Client: The target is TusD, a sulfurtransferase complex subunit from Alteromonas, and the binder is a nanobody, each numbered sequentially along its own chain.
Target sequence: MLTYSMLITSAPYDGDRIRNAQQFAHALVDNPEANLLNIFFYQRGVLNANCLGIPPSGRFNVYKGWCEIATRGVISLQVCITAAGKRGIISQQEQDENDLPGHTLQAPFQQTGLADFFTQLHDADRLVQF
Starting nanobody: QVQLQESGGGLVQPGGSLRLSCTASESDILIFEMGWYRQISGKERELVARITDDGEDIDYSDSVKGRFTITRDNTKNTVYLQMNSLKRGDTAVYYCNAALIYGLTGQSIWGQGTQVTVSS
Structures and outcomes here are all computed, not measured: whether a change helps, hurts or leaves binding alone is a model's judgement.

Client: The first mutant puts leucine in place of Phe32, in the nanobody's first CDR loop. How does it compare with the start?

Consultant: It comes out ahead in the prediction and becomes the running best. In the starting model, Phe32 has no reliable placement against the target. Leu32 does: its side chain rests against the target's Tyr42 and Phe118, and its backbone hydrogen-bonds to the target's Gln43. A likely reason is that a smaller, flexible greasy side chain fits more easily beside those two aromatic rings.

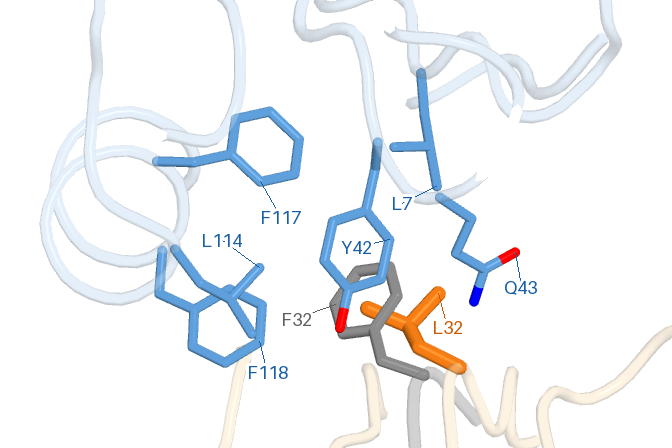
Leucine in place of Phe32, with the old side chain in gray, the new one in orange and target residues including Tyr42, Gln43 and Phe118 in blue. These views use one predicted model apiece and draw its polar contacts as dashes; the discussion ignores those that don't recur across predictions.

Client: With Leu32 kept, the next mutant has valine in place of Leu104, in the third CDR loop. What does that do?

Consultant: The modelled interface improves again, so Val104 is carried forward too. Leu104 lies against the target's Leu121, Asp125 and Arg126, whereas the shorter valine keeps only Arg126. Elsewhere, the binder's Thr52 loses its contact with the target's Gln43. Fewer contacts with a better result is not something the contact list explains. Perhaps the smaller side chain simply suits this spot better.

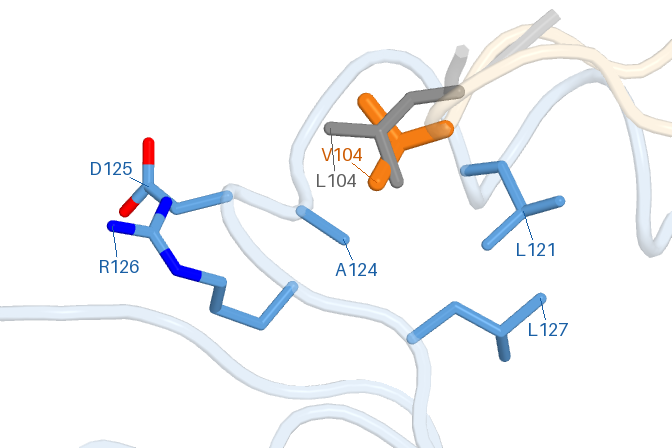
Valine in place of Leu104, near the target's Leu121, Ala124, Asp125, Arg126 and Leu127.

Client: Now two changes at once on that running best: asparagine in place of Glu33, in the first CDR loop, and leucine in place of Glu56, in the second.

Consultant: This mutant falls far behind in the prediction, and both glutamates stay. Before the changes, Glu33 hydrogen-bonds to the target's Tyr42 and lies against it, while Glu56 forms a salt bridge with the target's Arg44. Afterwards, neither new residue has a dependable position at the interface. Leucine has no charge to offer Arg44, which probably contributes, but the pair was made together, so the damage can't be divided between them.

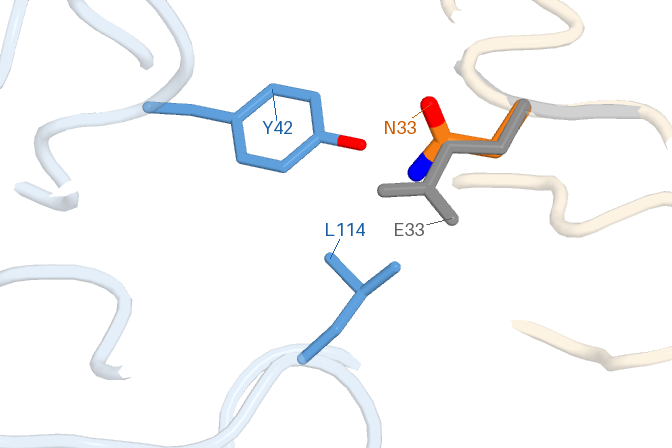
Asparagine in place of Glu33, laid onto the earlier design's pose, with the target's Tyr42 and Leu114.

Client: Another pair, both in the third CDR loop: lysine in place of Ala99 and asparagine in place of Val104. Do they help?

Consultant: No, the double mutant is expected to reduce affinity, and the running best stands. Ala99 sits against the target's Phe118; Lys99 lies against Leu114 instead. At 104, valine's contact with Arg126 gives way to a hydrogen bond from the asparagine side chain to the backbone of the target's Asp125. Thr52 regains Gln43, but the binder's Arg50 now sits close to the target's Lys86, positive near positive. Placing a charged lysine among greasy target residues may be part of the cost, though the two changes aren't separated here.

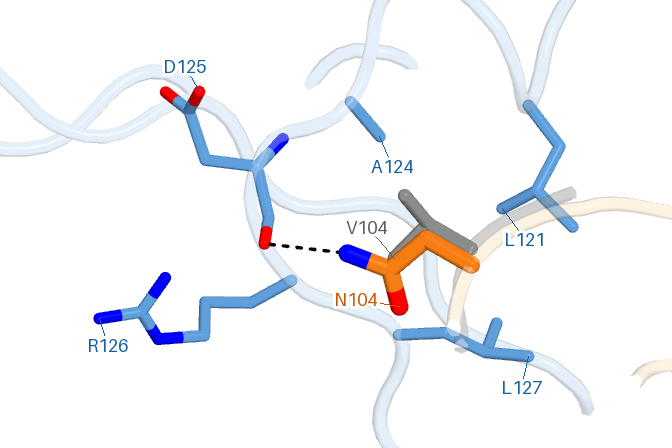
Asparagine in place of Val104, near the target's Leu121, Ala124, Asp125, Arg126 and Leu127.

Client: What about a single change further along that loop, tyrosine in place of Gly106?

Consultant: The modelled interface deteriorates sharply, so glycine remains. Gly106 makes only light contact with the target's Phe118 and Leu121, yet Tyr106 can't be placed with any confidence. Glycine has no side chain, so the likeliest problem is sheer bulk where there is little room for it.

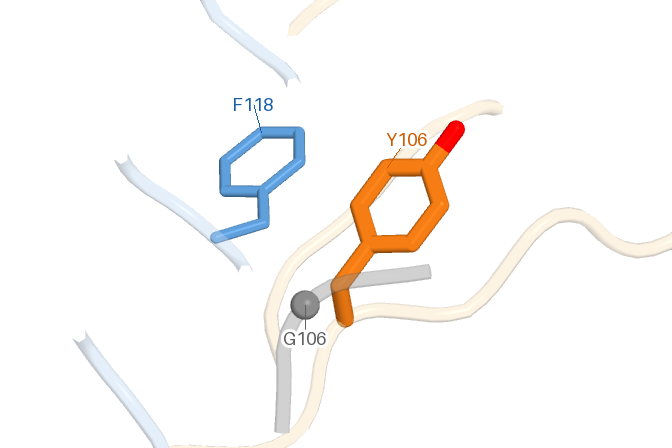
Tyrosine in place of Gly106, with the target's Phe118.

Client: And a charge reversal in the second CDR loop, lysine in place of Asp59?

Consultant: That is predicted to weaken binding greatly, and it isn't kept. Asp59 forms a salt bridge with the target's Lys86. Lys59 has no lasting contact with the target, and a new contact between the binder's Asp54 and the target's Gln43 doesn't make up for it. The inference is straightforward: two lysines repel each other, where aspartate and lysine attract.

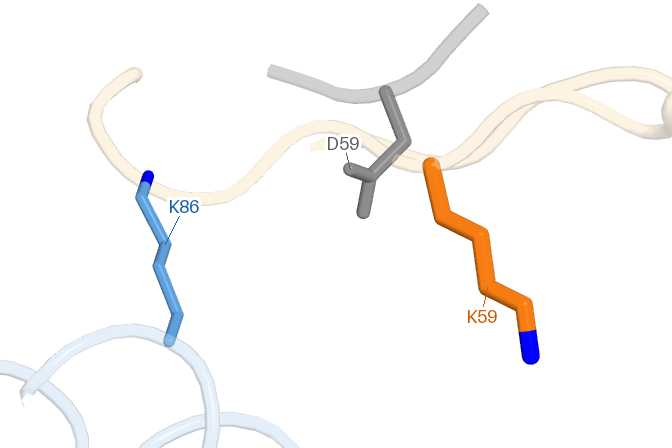
Lysine in place of Asp59, with the target's Lys86.

Client: Nearby, the next mutant has tyrosine in place of Asp57. Does an aromatic work there?

Consultant: Not according to the prediction, which puts it far behind the running best. Asp57 forms a salt bridge with the target's Arg87, and Tyr57 has no trustworthy position at all. Tyrosine is much larger and carries no negative charge to pair with the arginine, which plausibly accounts for the loss.

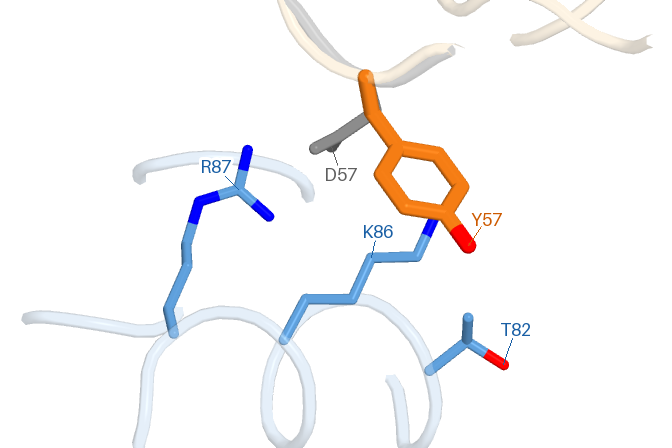
Tyrosine in place of Asp57, laid onto the earlier design's pose, with the target's Thr82, Lys86 and Arg87.

Client: Back in the third CDR loop, how does valine in place of Leu100 fare?

Consultant: It is roughly level with the running best, so Leu100 is retained. Both side chains graze the target's Phe118 and do little else, although Val104 picks up a contact with the target's Ala124. Exchanging one greasy residue for a slightly smaller one at the margin of the interface would not be expected to matter much.

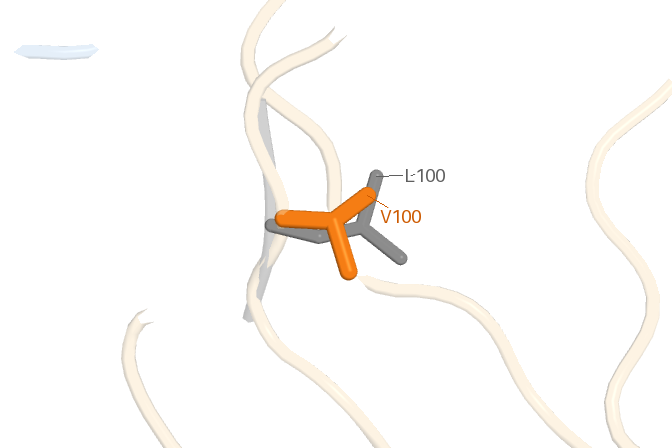
Valine in place of Leu100, where no target residue is close enough to be drawn.

Client: Next, two changes in different loops: asparagine in place of Asp53, in the second, and arginine in place of Thr105, in the third.

Consultant: Together they come out ahead in the prediction, and this mutant is the new running best, carrying Leu32, Asn53, Val104 and Arg105. Asp53 hydrogen-bonds to the target's Gln43, and Asn53 does the same. Thr105 has no lasting contact with the target, while Arg105 lightly touches His122. Those small differences don't explain the gain, nor do they show which change deserves the credit.

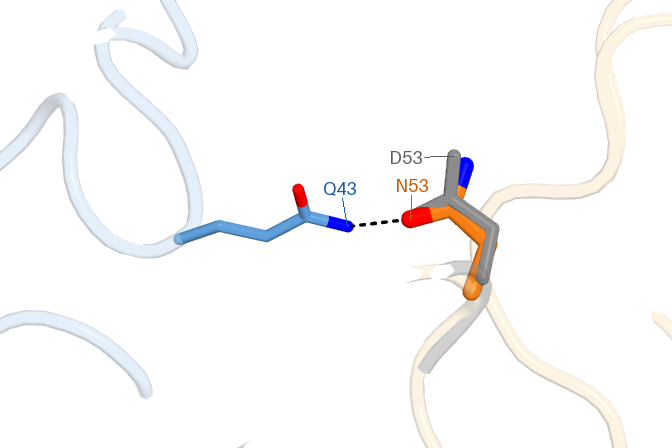
Asparagine in place of Asp53, with the target's Gln43.

Client: On that new background, what happens with isoleucine in place of Thr52, in the second CDR loop?

Consultant: Predicted binding drops a long way, and threonine stays. Thr52 lightly touches the target's Tyr42 and Gln43; Ile52 rests more fully on Gln43 but loses Tyr42. Asn53 also gains contact with Gln43, as does Leu32 through a backbone hydrogen bond, while Arg50 ends up near Lys86, like charge beside like. Isoleucine lacks threonine's polar hydroxyl, which may matter beside a glutamine, but the contacts don't account for so large a fall.

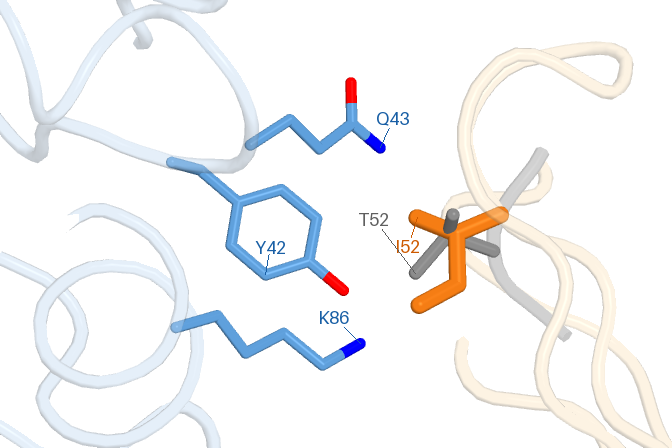
Isoleucine in place of Thr52, with the target's Tyr42, Gln43 and Lys86.

Client: Two positions along, tryptophan in place of Asp54?

Consultant: This mutant lands far behind the running best, and Asp54 is kept. The aspartate makes slight contact with the target's Gln43 and Arg44. Trp54 retains only the slight contact with Gln43, so its large surface finds little to cover. Losing a negative charge near Arg44 is a reasonable part of the explanation.

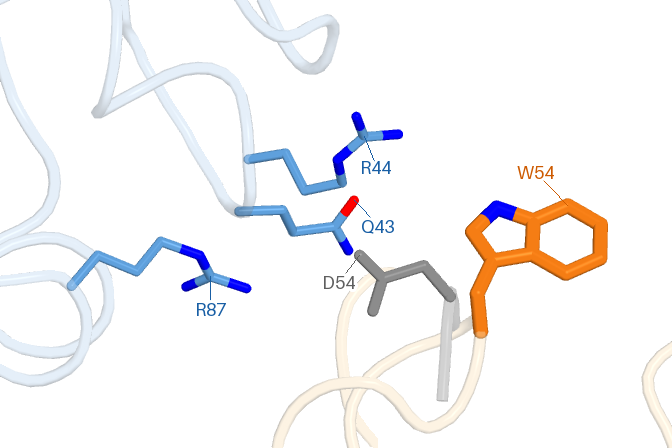
Tryptophan in place of Asp54, with the target's Gln43, Arg44 and Arg87.

Client: Here is a gentler change at 56, aspartate in place of Glu56, combined with asparagine in place of Val104.

Consultant: The pair is expected to reduce affinity, so neither change is adopted. In the running best, Glu56 lies along the target's Arg44 and forms salt bridges with both Arg44 and Arg87; Asp56 keeps Arg44 but loses Arg87. The Asn104 side chain hydrogen-bonds to the backbone of the target's Ala124 and Leu127 and still touches Arg126, while Glu33 loses its packing against Tyr42. Aspartate is one carbon shorter than glutamate, so reaching two arginines is probably harder, but the share owed to each change is unknown.

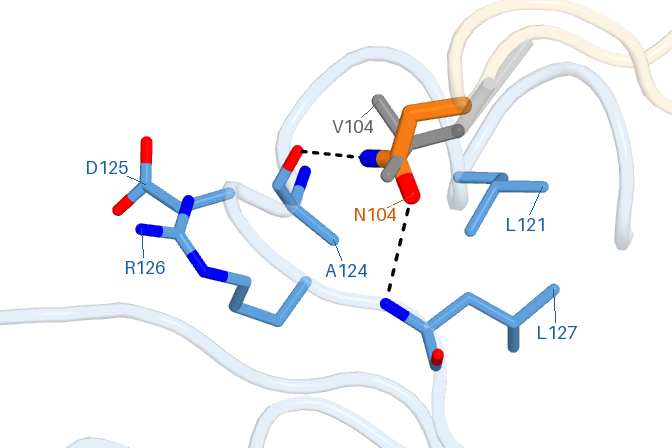
Asparagine in place of Val104, near the target's Leu121, Ala124, Asp125, Arg126 and Leu127.

Client: Two aromatics in the first CDR loop, then: tyrosine in place of Leu30 and phenylalanine in place of Leu32.

Consultant: The prediction puts this double mutant far behind, even though contact increases locally. Leu30 only brushes the target's Leu7 and Gln129, and Tyr30 covers both more fully. Leu32 touches Tyr42, Leu114 and Phe118; Phe32 touches those and Phe117, with a backbone hydrogen bond to Tyr42. Meanwhile, Glu56 loses its salt bridge with Arg44. The added bulk may disturb that charge pairing, but which aromatic is responsible can't be told.

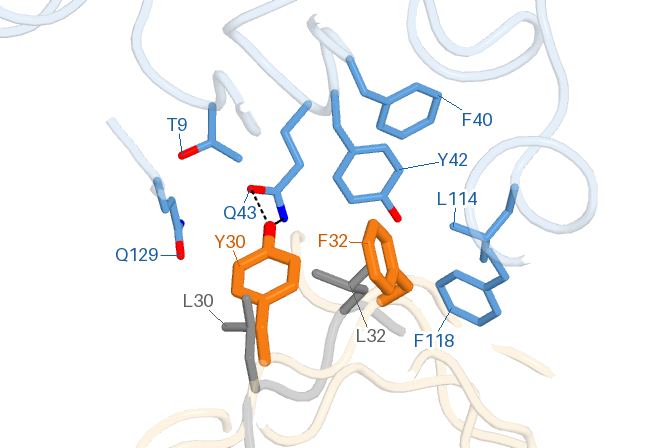
Tyrosine in place of Leu30 and phenylalanine in place of Leu32, with target residues including Tyr42, Leu114, Phe118 and Gln129.

Client: Position 106 again, this time with phenylalanine in place of Gly106.

Consultant: The modelled interface is much worse, and glycine stays. Phe106 does settle against the target's Phe118, Leu30 gains Gln129 and Val104 gains Leu121. The losses lie elsewhere: Leu32 leaves Leu114, Glu33 no longer rests on Tyr42, and the salt bridge between Asp59 and Lys86 disappears. A bulky ring in glycine's place seems to win its own contact at its neighbours' expense.

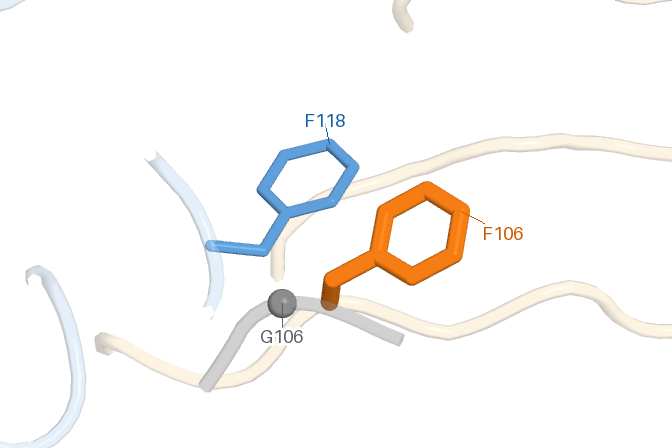
Phenylalanine in place of Gly106, with the target's Phe118.

Client: And phenylalanine in place of Leu32 once more, now with asparagine in place of Asp57?

Consultant: Binding is predicted to be far weaker, and the running best is unchanged. Leu32 gives up its contacts with Tyr42, Leu114 and Phe118, Asp57 gives up its salt bridge with Arg87, and neither replacement is placed reliably. Asparagine is close to aspartate in size but neutral, so the missing charge is a plausible factor, though not one isolated from the change at 32.

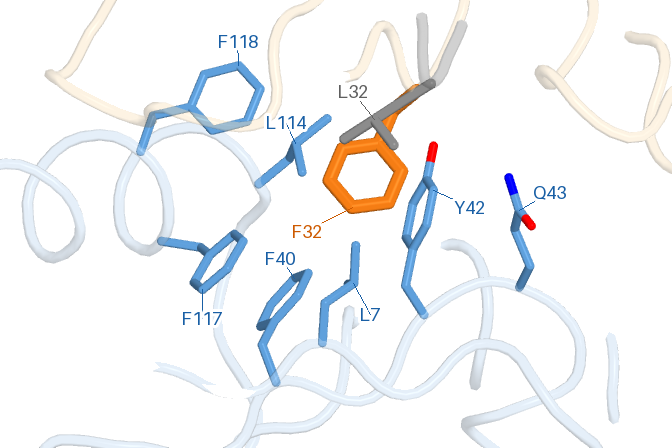
Phenylalanine in place of Leu32, laid onto the earlier design's pose, with target residues including Tyr42, Gln43, Leu114 and Phe118.

Client: Which design is the overall best, then?

Consultant: The one with Leu32, Asn53, Val104 and Arg105. It is predicted to be far better than the start, with moderate confidence in its modelled interface.
Final nanobody: QVQLQESGGGLVQPGGSLRLSCTASESDILILEMGWYRQISGKERELVARITNDGEDIDYSDSVKGRFTITRDNTKNTVYLQMNSLKRGDTAVYYCNAALIYGVRGQSIWGQGTQVTVSS

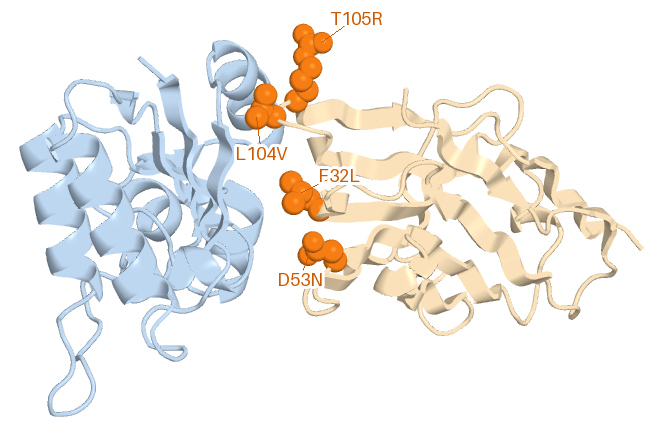
The whole final complex, with the target in pale blue, the nanobody in pale orange and the side chains that differ from the start as orange spheres.

Client: What does this target want from a binder?

Consultant: The predictions favor two things: acidic side chains facing its basic patch, and compact greasy ones on its hydrophobic patch. In the second CDR loop, Glu56 pairs with Arg44 and Arg87, Asp57 with Arg87, and Asp59 with Lys86. Keep those negative charges: reversing 59 or putting tyrosine at 57 is costly on its own, while the evidence at 56 comes only from paired changes. Thr52 and Asp54 touch the target lightly, yet isoleucine and tryptophan there are each heavily penalized.

On the greasy side, Leu32 meets Tyr42, Leu114 and Phe118, and Ile101, never varied here, covers Phe118, Leu121 and Leu127. Leucine beats phenylalanine at 32 in the one direct comparison; phenylalanine's later failures came with partners. Valine is preferred to leucine at 104, and asparagine there appears only in losing pairs. Position 106 should stay glycine, since both aromatics fail alone, whereas 100 accepts leucine or valine.

Some advice stays tentative. Glu33, against Tyr42, and the small Ala99, against Phe118, look worth keeping, but each was changed only alongside another residue. Asn53 and Arg105 are favored as a pair, with their separate merits unknown. Above all, avoid judging a change by its own contacts: extra aromatic bulk can gain surface locally while the prediction for the whole interface gets worse.